# Designing a minibinder against a DinB family protein

The binder covers a patch of helices and loops on a DinB family protein from Actinomycetes, where aromatic and aliphatic side chains lie among charged ones. Structures and outcomes alike are computed, so every effect on binding is a prediction with no measurement behind it.

Target sequence: MASPGPVTRDLLETFDDVHSRTFACLDGLTDTEYLWEPVASCMTLRADTNGVFRADPRPAGDVRPAPFTTIAWRIWHIGADCLRGYGRFFEDESQSGDRHLWPGTATEGIQMLADDWSRFRNRVEALGDDRLLQPIGPRAGAYGHESYLLLALHALDEAAHHGAELGVLRDLYHHGFAA

Starting binder: MSLDELEEKFRERFPGEEALEVFAEVRELIEELGEDNKDPLDDLYDEWLERLGEEEGEEVFDWLFFFLLWQRH

Modelled complex:
Amino acid sequence: MASPGPVTRDLLETFDDVHSRTFACLDGLTDTEYLWEPVASCMTLRADTNGVFRADPRPAGDVRPAPFTTIAWRIWHIGADCLRGYGRFFEDESQSGDRHLWPGTATEGIQMLADDWSRFRNRVEALGDDRLLQPIGPRAGAYGHESYLLLALHALDEAAHHGAELGVLRDLYHHGFAA
Amino acid sequence: MSLDELEEKFRERFPGEEALEVFAEVRELIEELGEDNKDPLDDLYDEWLERLGEEEGEEVFDWLFFFLLWQRH
């Protein structure tokens, strides 16, 4: 296999650093922490009558302060909402599944996030420098002139942003925060 | 880009009456639920394929989903 070009290399090295930091902060996460509600009325994962867990939808946009979330909801948001959302626009992938399905246990949720992360990383790597620097094209609608590189950077920004939030939530939990 | 700017470009690409009705419906949902809320579009996908046909419906879905996805910073 040929070495990746410098754009792909630098992009993937940054993704890999974010991955390492995020998953290090999830080490040892228990189900109690995963579903811990730091404040009342968090967005979280809820089981239906069949025991299938789903992430809560966002409420109408005028609620203040914005609802808080569990760690589980944030993990789902990174994986299904962000990485899969941006991943949809690489190649001809047009599958729509139920984006709200997510595991109700920490171990399974972390594994699903790892799988979503790996799939996204593989799509970026497969494009290579030349394609990364090209426009996304008509599927991106009014944004068709934007490069695949910028699309990947949006995903990186979301992953780093929300990964840091997981660290803060775990710090609050371990310091005995109770609202 | 703003929702007004998106509408201008959408009208240029999809001038048909049915597609413009779909956009008007989505505009109302976005104004009620927020520009970073993609959840309503998932429920409308199959309906749009019926109303617009598979090719145009899929393209319309991709346009609107990408707009909402891109608003998240």

The binder has 73 residues and four helices. Each round alters the running best and is compared with it. Changed residues are always the binder's, and the partners they touch are the target's.

Round 1. Leu33 becomes Thr, Phe67 Leu and Trp70 Val. Leu33 rests on target Ala60, Phe67 on Tyr143, and Trp70 spans Tyr143, Glu146, Leu150, Leu151 and His154. The variant ranks far lower, and the start remains the running best. No reliable pose emerges; plausibly Val is too small to cover the indole's broad footprint, though the other changes may contribute.

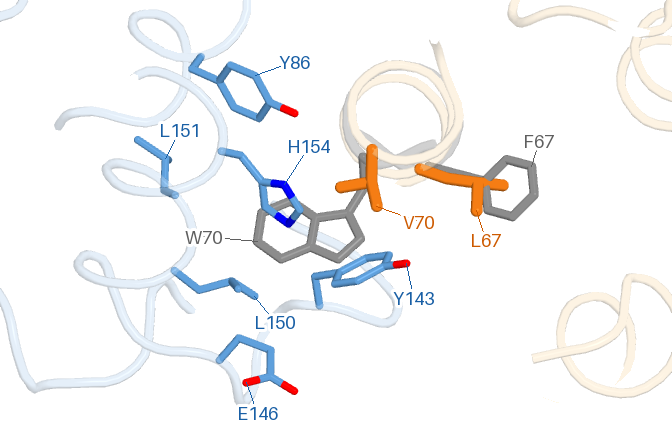
Trp70 to Val and Phe67 to Leu near target Tyr143, Leu150 and His154, with old side chains gray, new ones orange and target residues blue. Only one of the repeated predictions is pictured each time, with dashes for its possible hydrogen bonds; the description keeps to bonds found in a majority of the models.

Round 2. Leu6, which grazes target Ala142 from helix 1, and Phe65, which lies against Arg88 and Phe89 from helix 4, both change to Tyr. This design ranks higher and becomes the running best. Tyr6 packs against Ala142 and Tyr143, while Tyr65 keeps the same partners. Fuller coverage of that target loop is a likely reason, but neither change is tested alone.

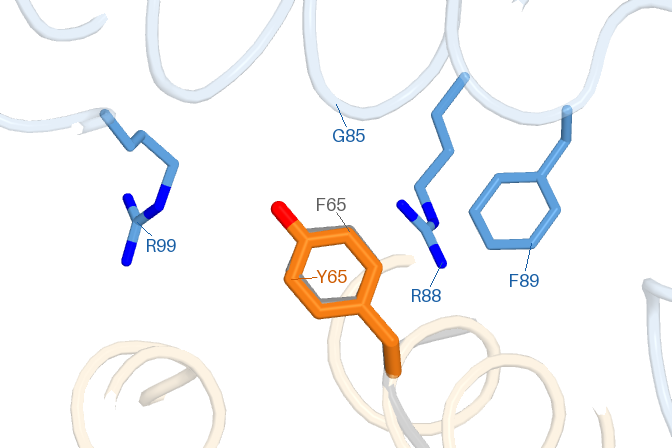
Phe65 to Tyr beside target Gly85, Arg88 and Phe89.

Round 3. The changes are Met1 to Ala, Tyr6 to Met and Asp62 to Glu. Met1 and Tyr6 cover target Ala142 and Tyr143; Asp62 forms salt bridges with Arg88 and Arg139 and touches Phe89. Ranking far lower, the variant is dropped. Ala1 hardly reaches Tyr143, Met6 has no lasting contact, and Glu62 retains only the Arg139 bridge. Thinner packing and the lost charge pair may both matter.

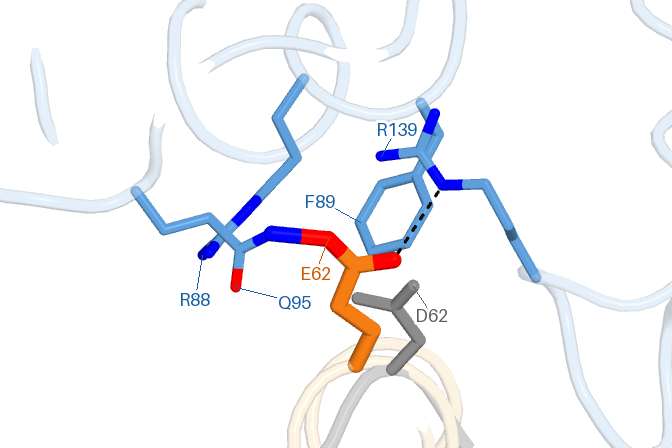
Asp62 to Glu near target Arg88, Phe89 and Arg139.

Round 4. Met1 goes to Ala, Phe61 to Leu and Arg72 to Ala. Besides Met1's loop contacts, this involves Phe61's packing on target Arg88 and Arg72's contacts with His154, Glu158 and, by salt bridge, Asp157. The result ranks far lower and is set aside. Ala1 still holds Tyr143, but Leu61 loses Arg88 and Ala72 only brushes Glu158. Removing a positive charge beside acidic residues is probably part of the cost.

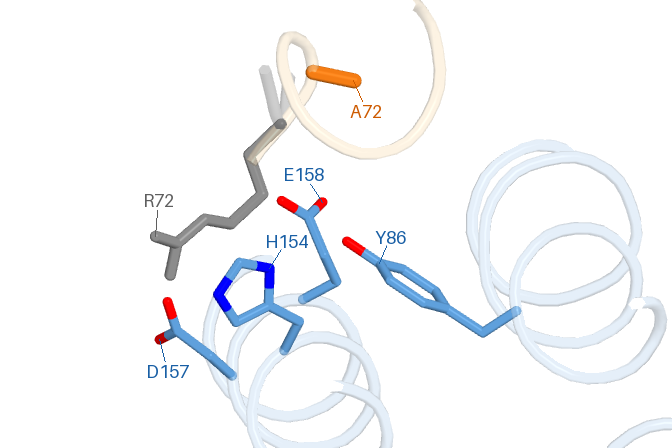
Arg72 to Ala near target His154, Asp157 and Glu158.

Round 5. Lys38 changes to Pro, Leu41 to Val and His73 to Arg. In helix 3, Lys38 pairs with target Asp81 but sits near the like charge of Arg99, and Leu41 has no stable partner. The backbone of terminal His73 hydrogen-bonds to Glu158 and His162. The design ranks higher, and all three changes carry forward. Pro38 makes little contact and Val41 none that lasts; Arg73 lies along His154 and Asp157. Binder Arg72 takes over the Asp81 bridge, while binder Asp62 loses Arg88. Relieved repulsion and better placed arginines could together explain the gain.

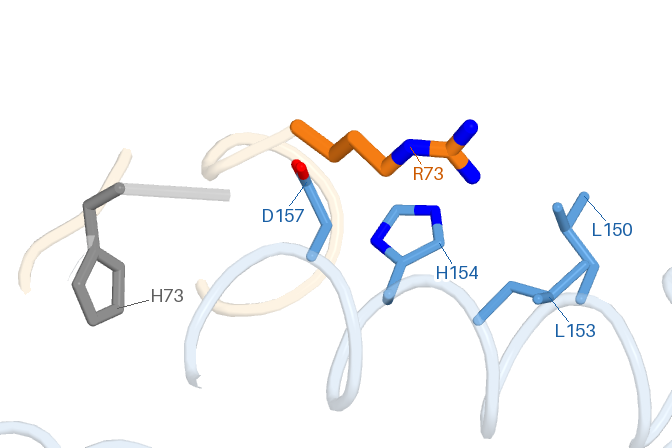
His73 to Arg near target His154 and Asp157, with the old binder laid onto the new pose.

Round 6. Phe66, which nestles among target Phe89, Ile136, Ala140, Tyr143 and Leu151, becomes Asn. Arg73, against His154 and Asp157, becomes Met. The pair ranks far lower and is discarded. The model finds no dependable pose, perhaps because a small polar amide suits this hydrophobic pocket poorly, although the terminal charge also disappears.

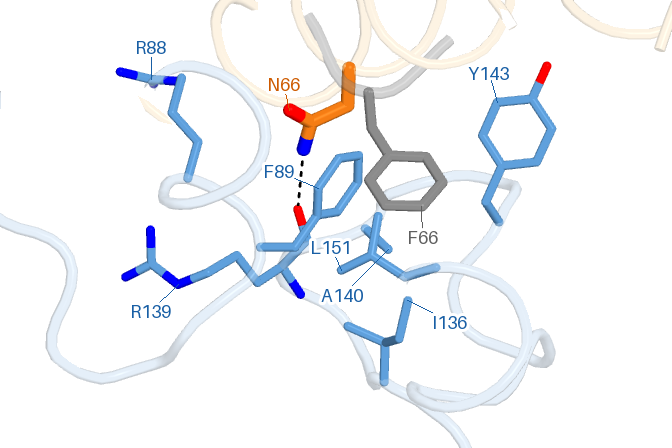
Phe66 to Asn among target Phe89, Ile136, Tyr143 and Leu151.

Round 7. Tyr65 goes to Asn, Phe66 to Trp and Arg73 to Gly. Tyr65 covers target Gly85, Arg88 and Phe89, next to Phe66 in its pocket; Arg73 touches His154 and Asp157. The running best stays, as this variant ranks far lower. Its placement is uncertain. Trp may crowd the pocket, while Asn and Gly offer less packing surface.

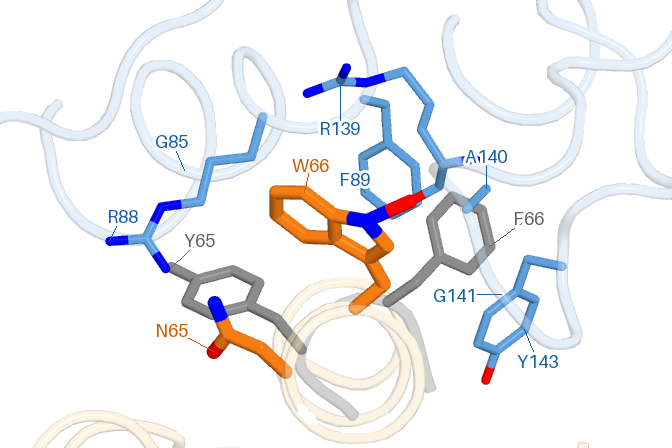
Phe66 to Trp and Tyr65 to Asn near target Arg88, Phe89 and Tyr143.

Round 8. Glu32 changes to Asp, and Asp42 and Asp62 to Asn. Glu32, in helix 2, touches target Ala60 and shares a backbone hydrogen bond with Gly61; the aspartates pair with Arg99 and Arg139 respectively. This set ranks far lower and is not kept. Asp32 retains only the backbone bond, Asn42 skims Gln95 and Arg99, and Asn62 hydrogen-bonds to Arg88 while still touching Phe89 and Arg139. Neutral amides cannot form salt bridges, a likely source of the loss.

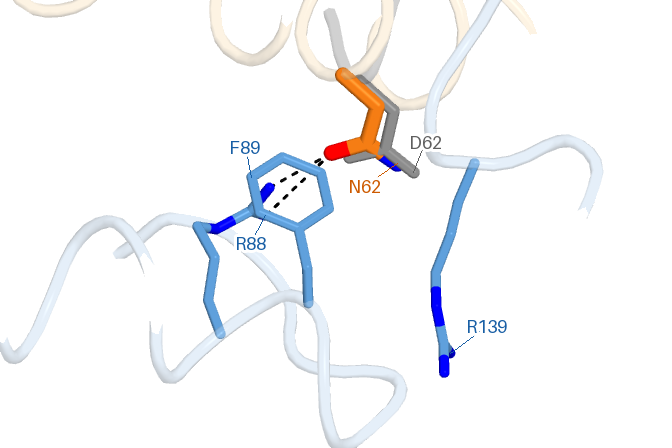
Asp62 to Asn beside target Arg88, Phe89 and Arg139.

Round 9. Asp36 becomes Tyr, Leu69 Gln and Arg73 His. Loop residue Asp36 pairs with target Arg58, Leu69 sits on Gly85, Tyr86 and Phe89, and Arg73 meets His154 and Asp157. The design ranks far lower and is dropped. Tyr36 finds no firm partner, though binder Glu35 picks up Arg58. Gln69 hydrogen-bonds to the Asp81 backbone but leaves Phe89, and His73 just grazes Glu158 and His162. The new polar contacts apparently fail to repay the lost packing.

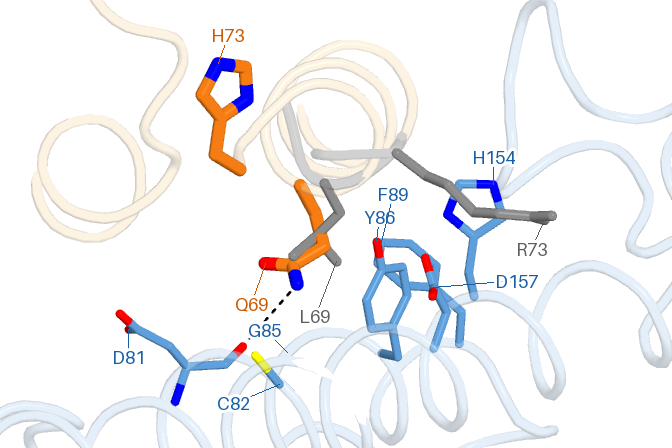
Leu69 to Gln and Arg73 to His near target Asp81, Tyr86, Phe89 and His154.

Round 10. In helix 1, Tyr6 goes to Glu and Lys9 to Tyr. Both touch target Ala142, and Tyr6 also meets Tyr143. The variant ranks far lower, leaving the running best unchanged. Tyr9 keeps Ala142, but Glu6 scarcely touches either partner and binder Trp63 slips off Ala142. As with Met earlier, position 6 seems to cover this loop less well without a ring.

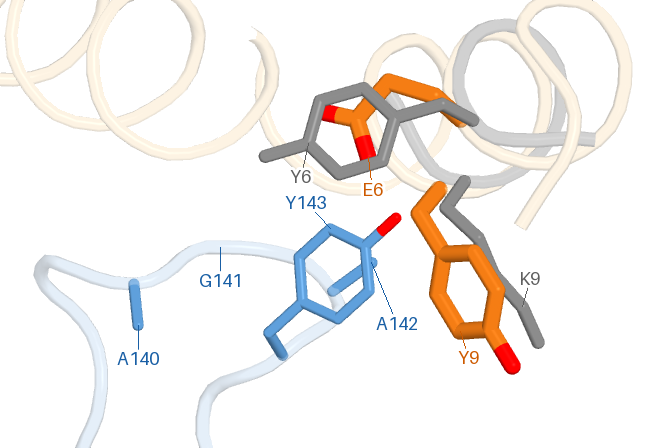
Tyr6 to Glu and Lys9 to Tyr beside target Ala142 and Tyr143.

Round 11. The changes are Glu32 to Met, Phe67 to Leu and Trp70 to Ala. Glu32 meets target Ala60 and Gly61, Phe67 now only brushes Tyr143, and Trp70 stretches from Tyr143 to His154. They rank far lower together and are discarded. Met32 merely skims Gly61, Leu67 stays marginal, and Ala70 retains only Tyr143. Uncovering Leu150 and Leu151 is probably costly.

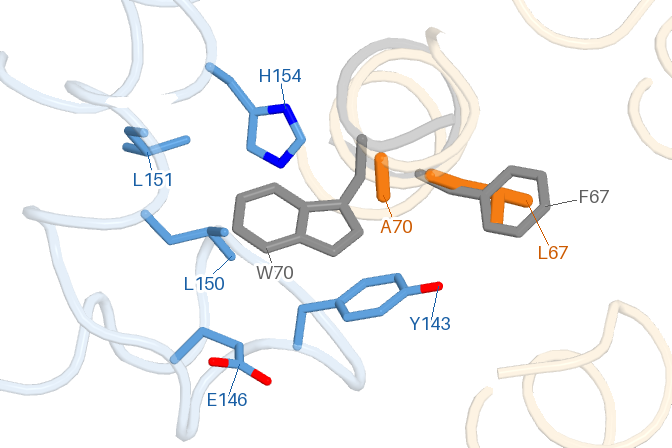
Trp70 to Ala and Phe67 to Leu near target Tyr143, Leu150, Leu151 and His154.

Round 12. Leu33, on target Ala60, becomes Ala; Phe66, in the Phe89 pocket, becomes Tyr; and Arg73, by His154 and Asp157, becomes Glu. Again the variant ranks far lower and is set aside. Ala33 loses its contact, and Glu73 brings a negative charge near Glu158, suggesting repulsion. Tyr66 keeps all its pocket partners, so the contacts reveal no penalty for its hydroxyl.

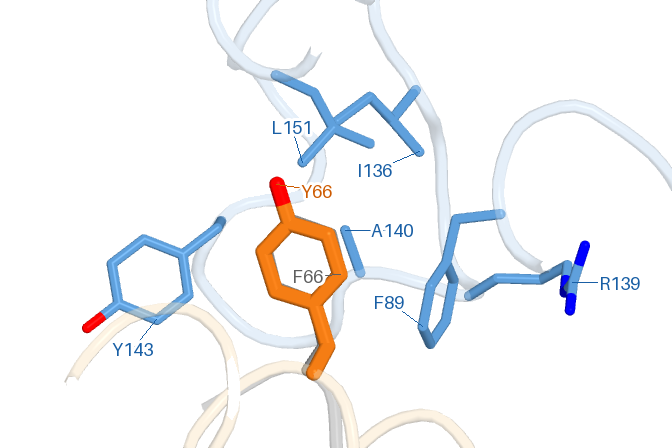
Phe66 to Tyr among target Phe89, Ile136, Tyr143 and Leu151.

Round 13. Phe67, at the edge of target Tyr143, changes to Arg, and Arg73, along His154 and Asp157, to Tyr. The running best holds, with this design ranking far lower. No trustworthy pose is available to explain why. A charge beside hydrophobic packing, or its removal near Asp157, could be responsible.

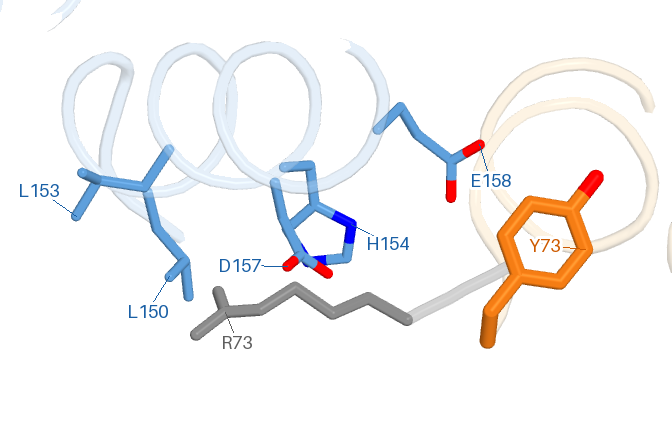
Arg73 to Tyr near target His154, Asp157 and Glu158, with the variant laid onto the earlier design's pose.

Round 14. Glu32 goes to Leu, Asp39 to Pro and Phe66 to His. Glu32 meets target Ala60 and Gly61, Asp39 pairs with Arg99 and hydrogen-bonds to His100, and Phe66 fills its pocket. The combination ranks far lower and is dropped. Its pose is unresolved. Proline removes the carboxylate and may distort helix 3, while His is probably too polar for the pocket.

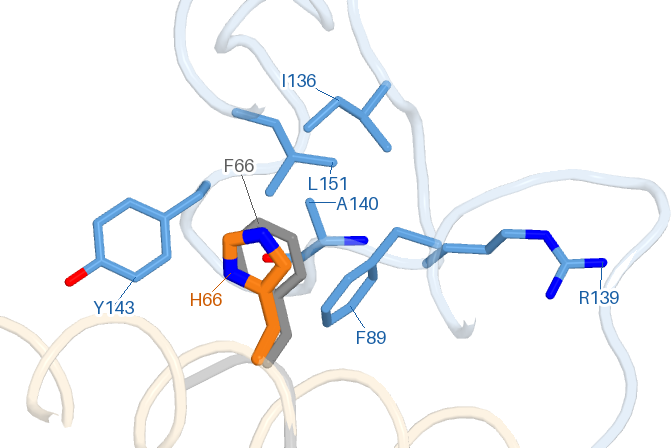
Phe66 to His among target Phe89, Ile136, Tyr143 and Leu151.

Round 15. Phe66 becomes Met and Trp70 Phe; the original rings share target Tyr143 and Leu151, reaching Ile136 and His154 respectively. This variant ranks far lower and is not retained. Met66 loses Ile136, and Phe70 loses Leu151 and His154, although binder Asp62 regains its Arg88 bridge. Both replacements are hydrophobic, so size and shape appear to matter too.

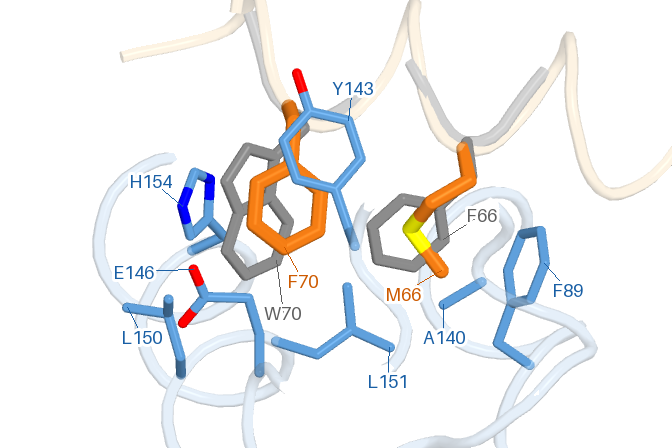
Phe66 to Met and Trp70 to Phe near target Phe89, Tyr143, Leu151 and His154.

Round 16. Phe66 changes to Arg, Leu69 to Val and Arg72 to Asn. Phe66 occupies the pocket, Leu69 covers target Gly85, Tyr86 and Phe89, and Arg72 pairs with Asp81 and touches Glu158. The design ranks far lower and is discarded. Arg66 hydrogen-bonds to Ser94 and the backbones of Arg88, Glu91 and Arg139, leaving Ile136, Tyr143 and Leu151. Val69 keeps its packing partners, and Asn72 trades the salt bridge for hydrogen bonds to Arg58 and Asp81. These bonds seemingly cannot make up for a partly vacated pocket and a lost charge pair.

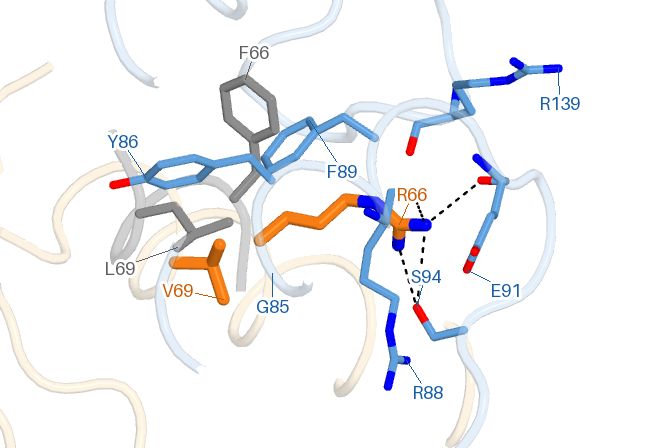
Phe66 to Arg and Leu69 to Val near target Tyr86, Phe89, Ser94 and Arg139.

The overall best is the round 5 design, carrying Leu6 to Tyr, Lys38 to Pro, Leu41 to Val, Phe65 to Tyr and His73 to Arg. It ranks far higher than the start, with a confidently predicted interface.

Final binder: MSLDEYEEKFRERFPGEEALEVFAEVRELIEELGEDNPDPVDDLYDEWLERLGEEEGEEVFDWLYFFLLWQRR

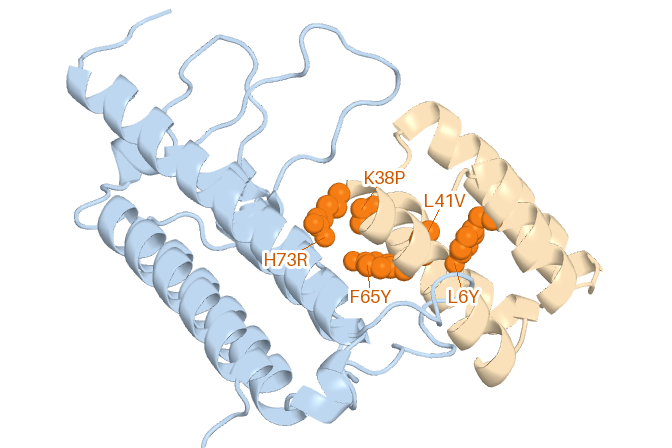
The final complex, target pale blue and binder pale orange, with side chains that differ from the start as orange spheres.

The predictions favor a hydrophobic face on binder helix 4: Phe66 in the pocket by target Phe89 and Ile136, Trp70 across Tyr143, Leu150, Leu151 and His154, and Tyr65 and Leu69 over Gly85 and Phe89. Binder Met1, Tyr6 and Trp63 add bulky cover around target Ala142. At the rim, they favor binder aspartates at 36, 39, 42 and 62 facing target Arg58, Arg99 and Arg139, and binder arginines at 72 and 73 near target Asp81 and Asp157.

Because changes always come in groups, individual preferences remain inferences. The predictions argue against shrinking binder Trp70, replacing Phe66 even with similar residues, neutralizing the rim aspartates, or placing like charges near target Arg99 or Glu158.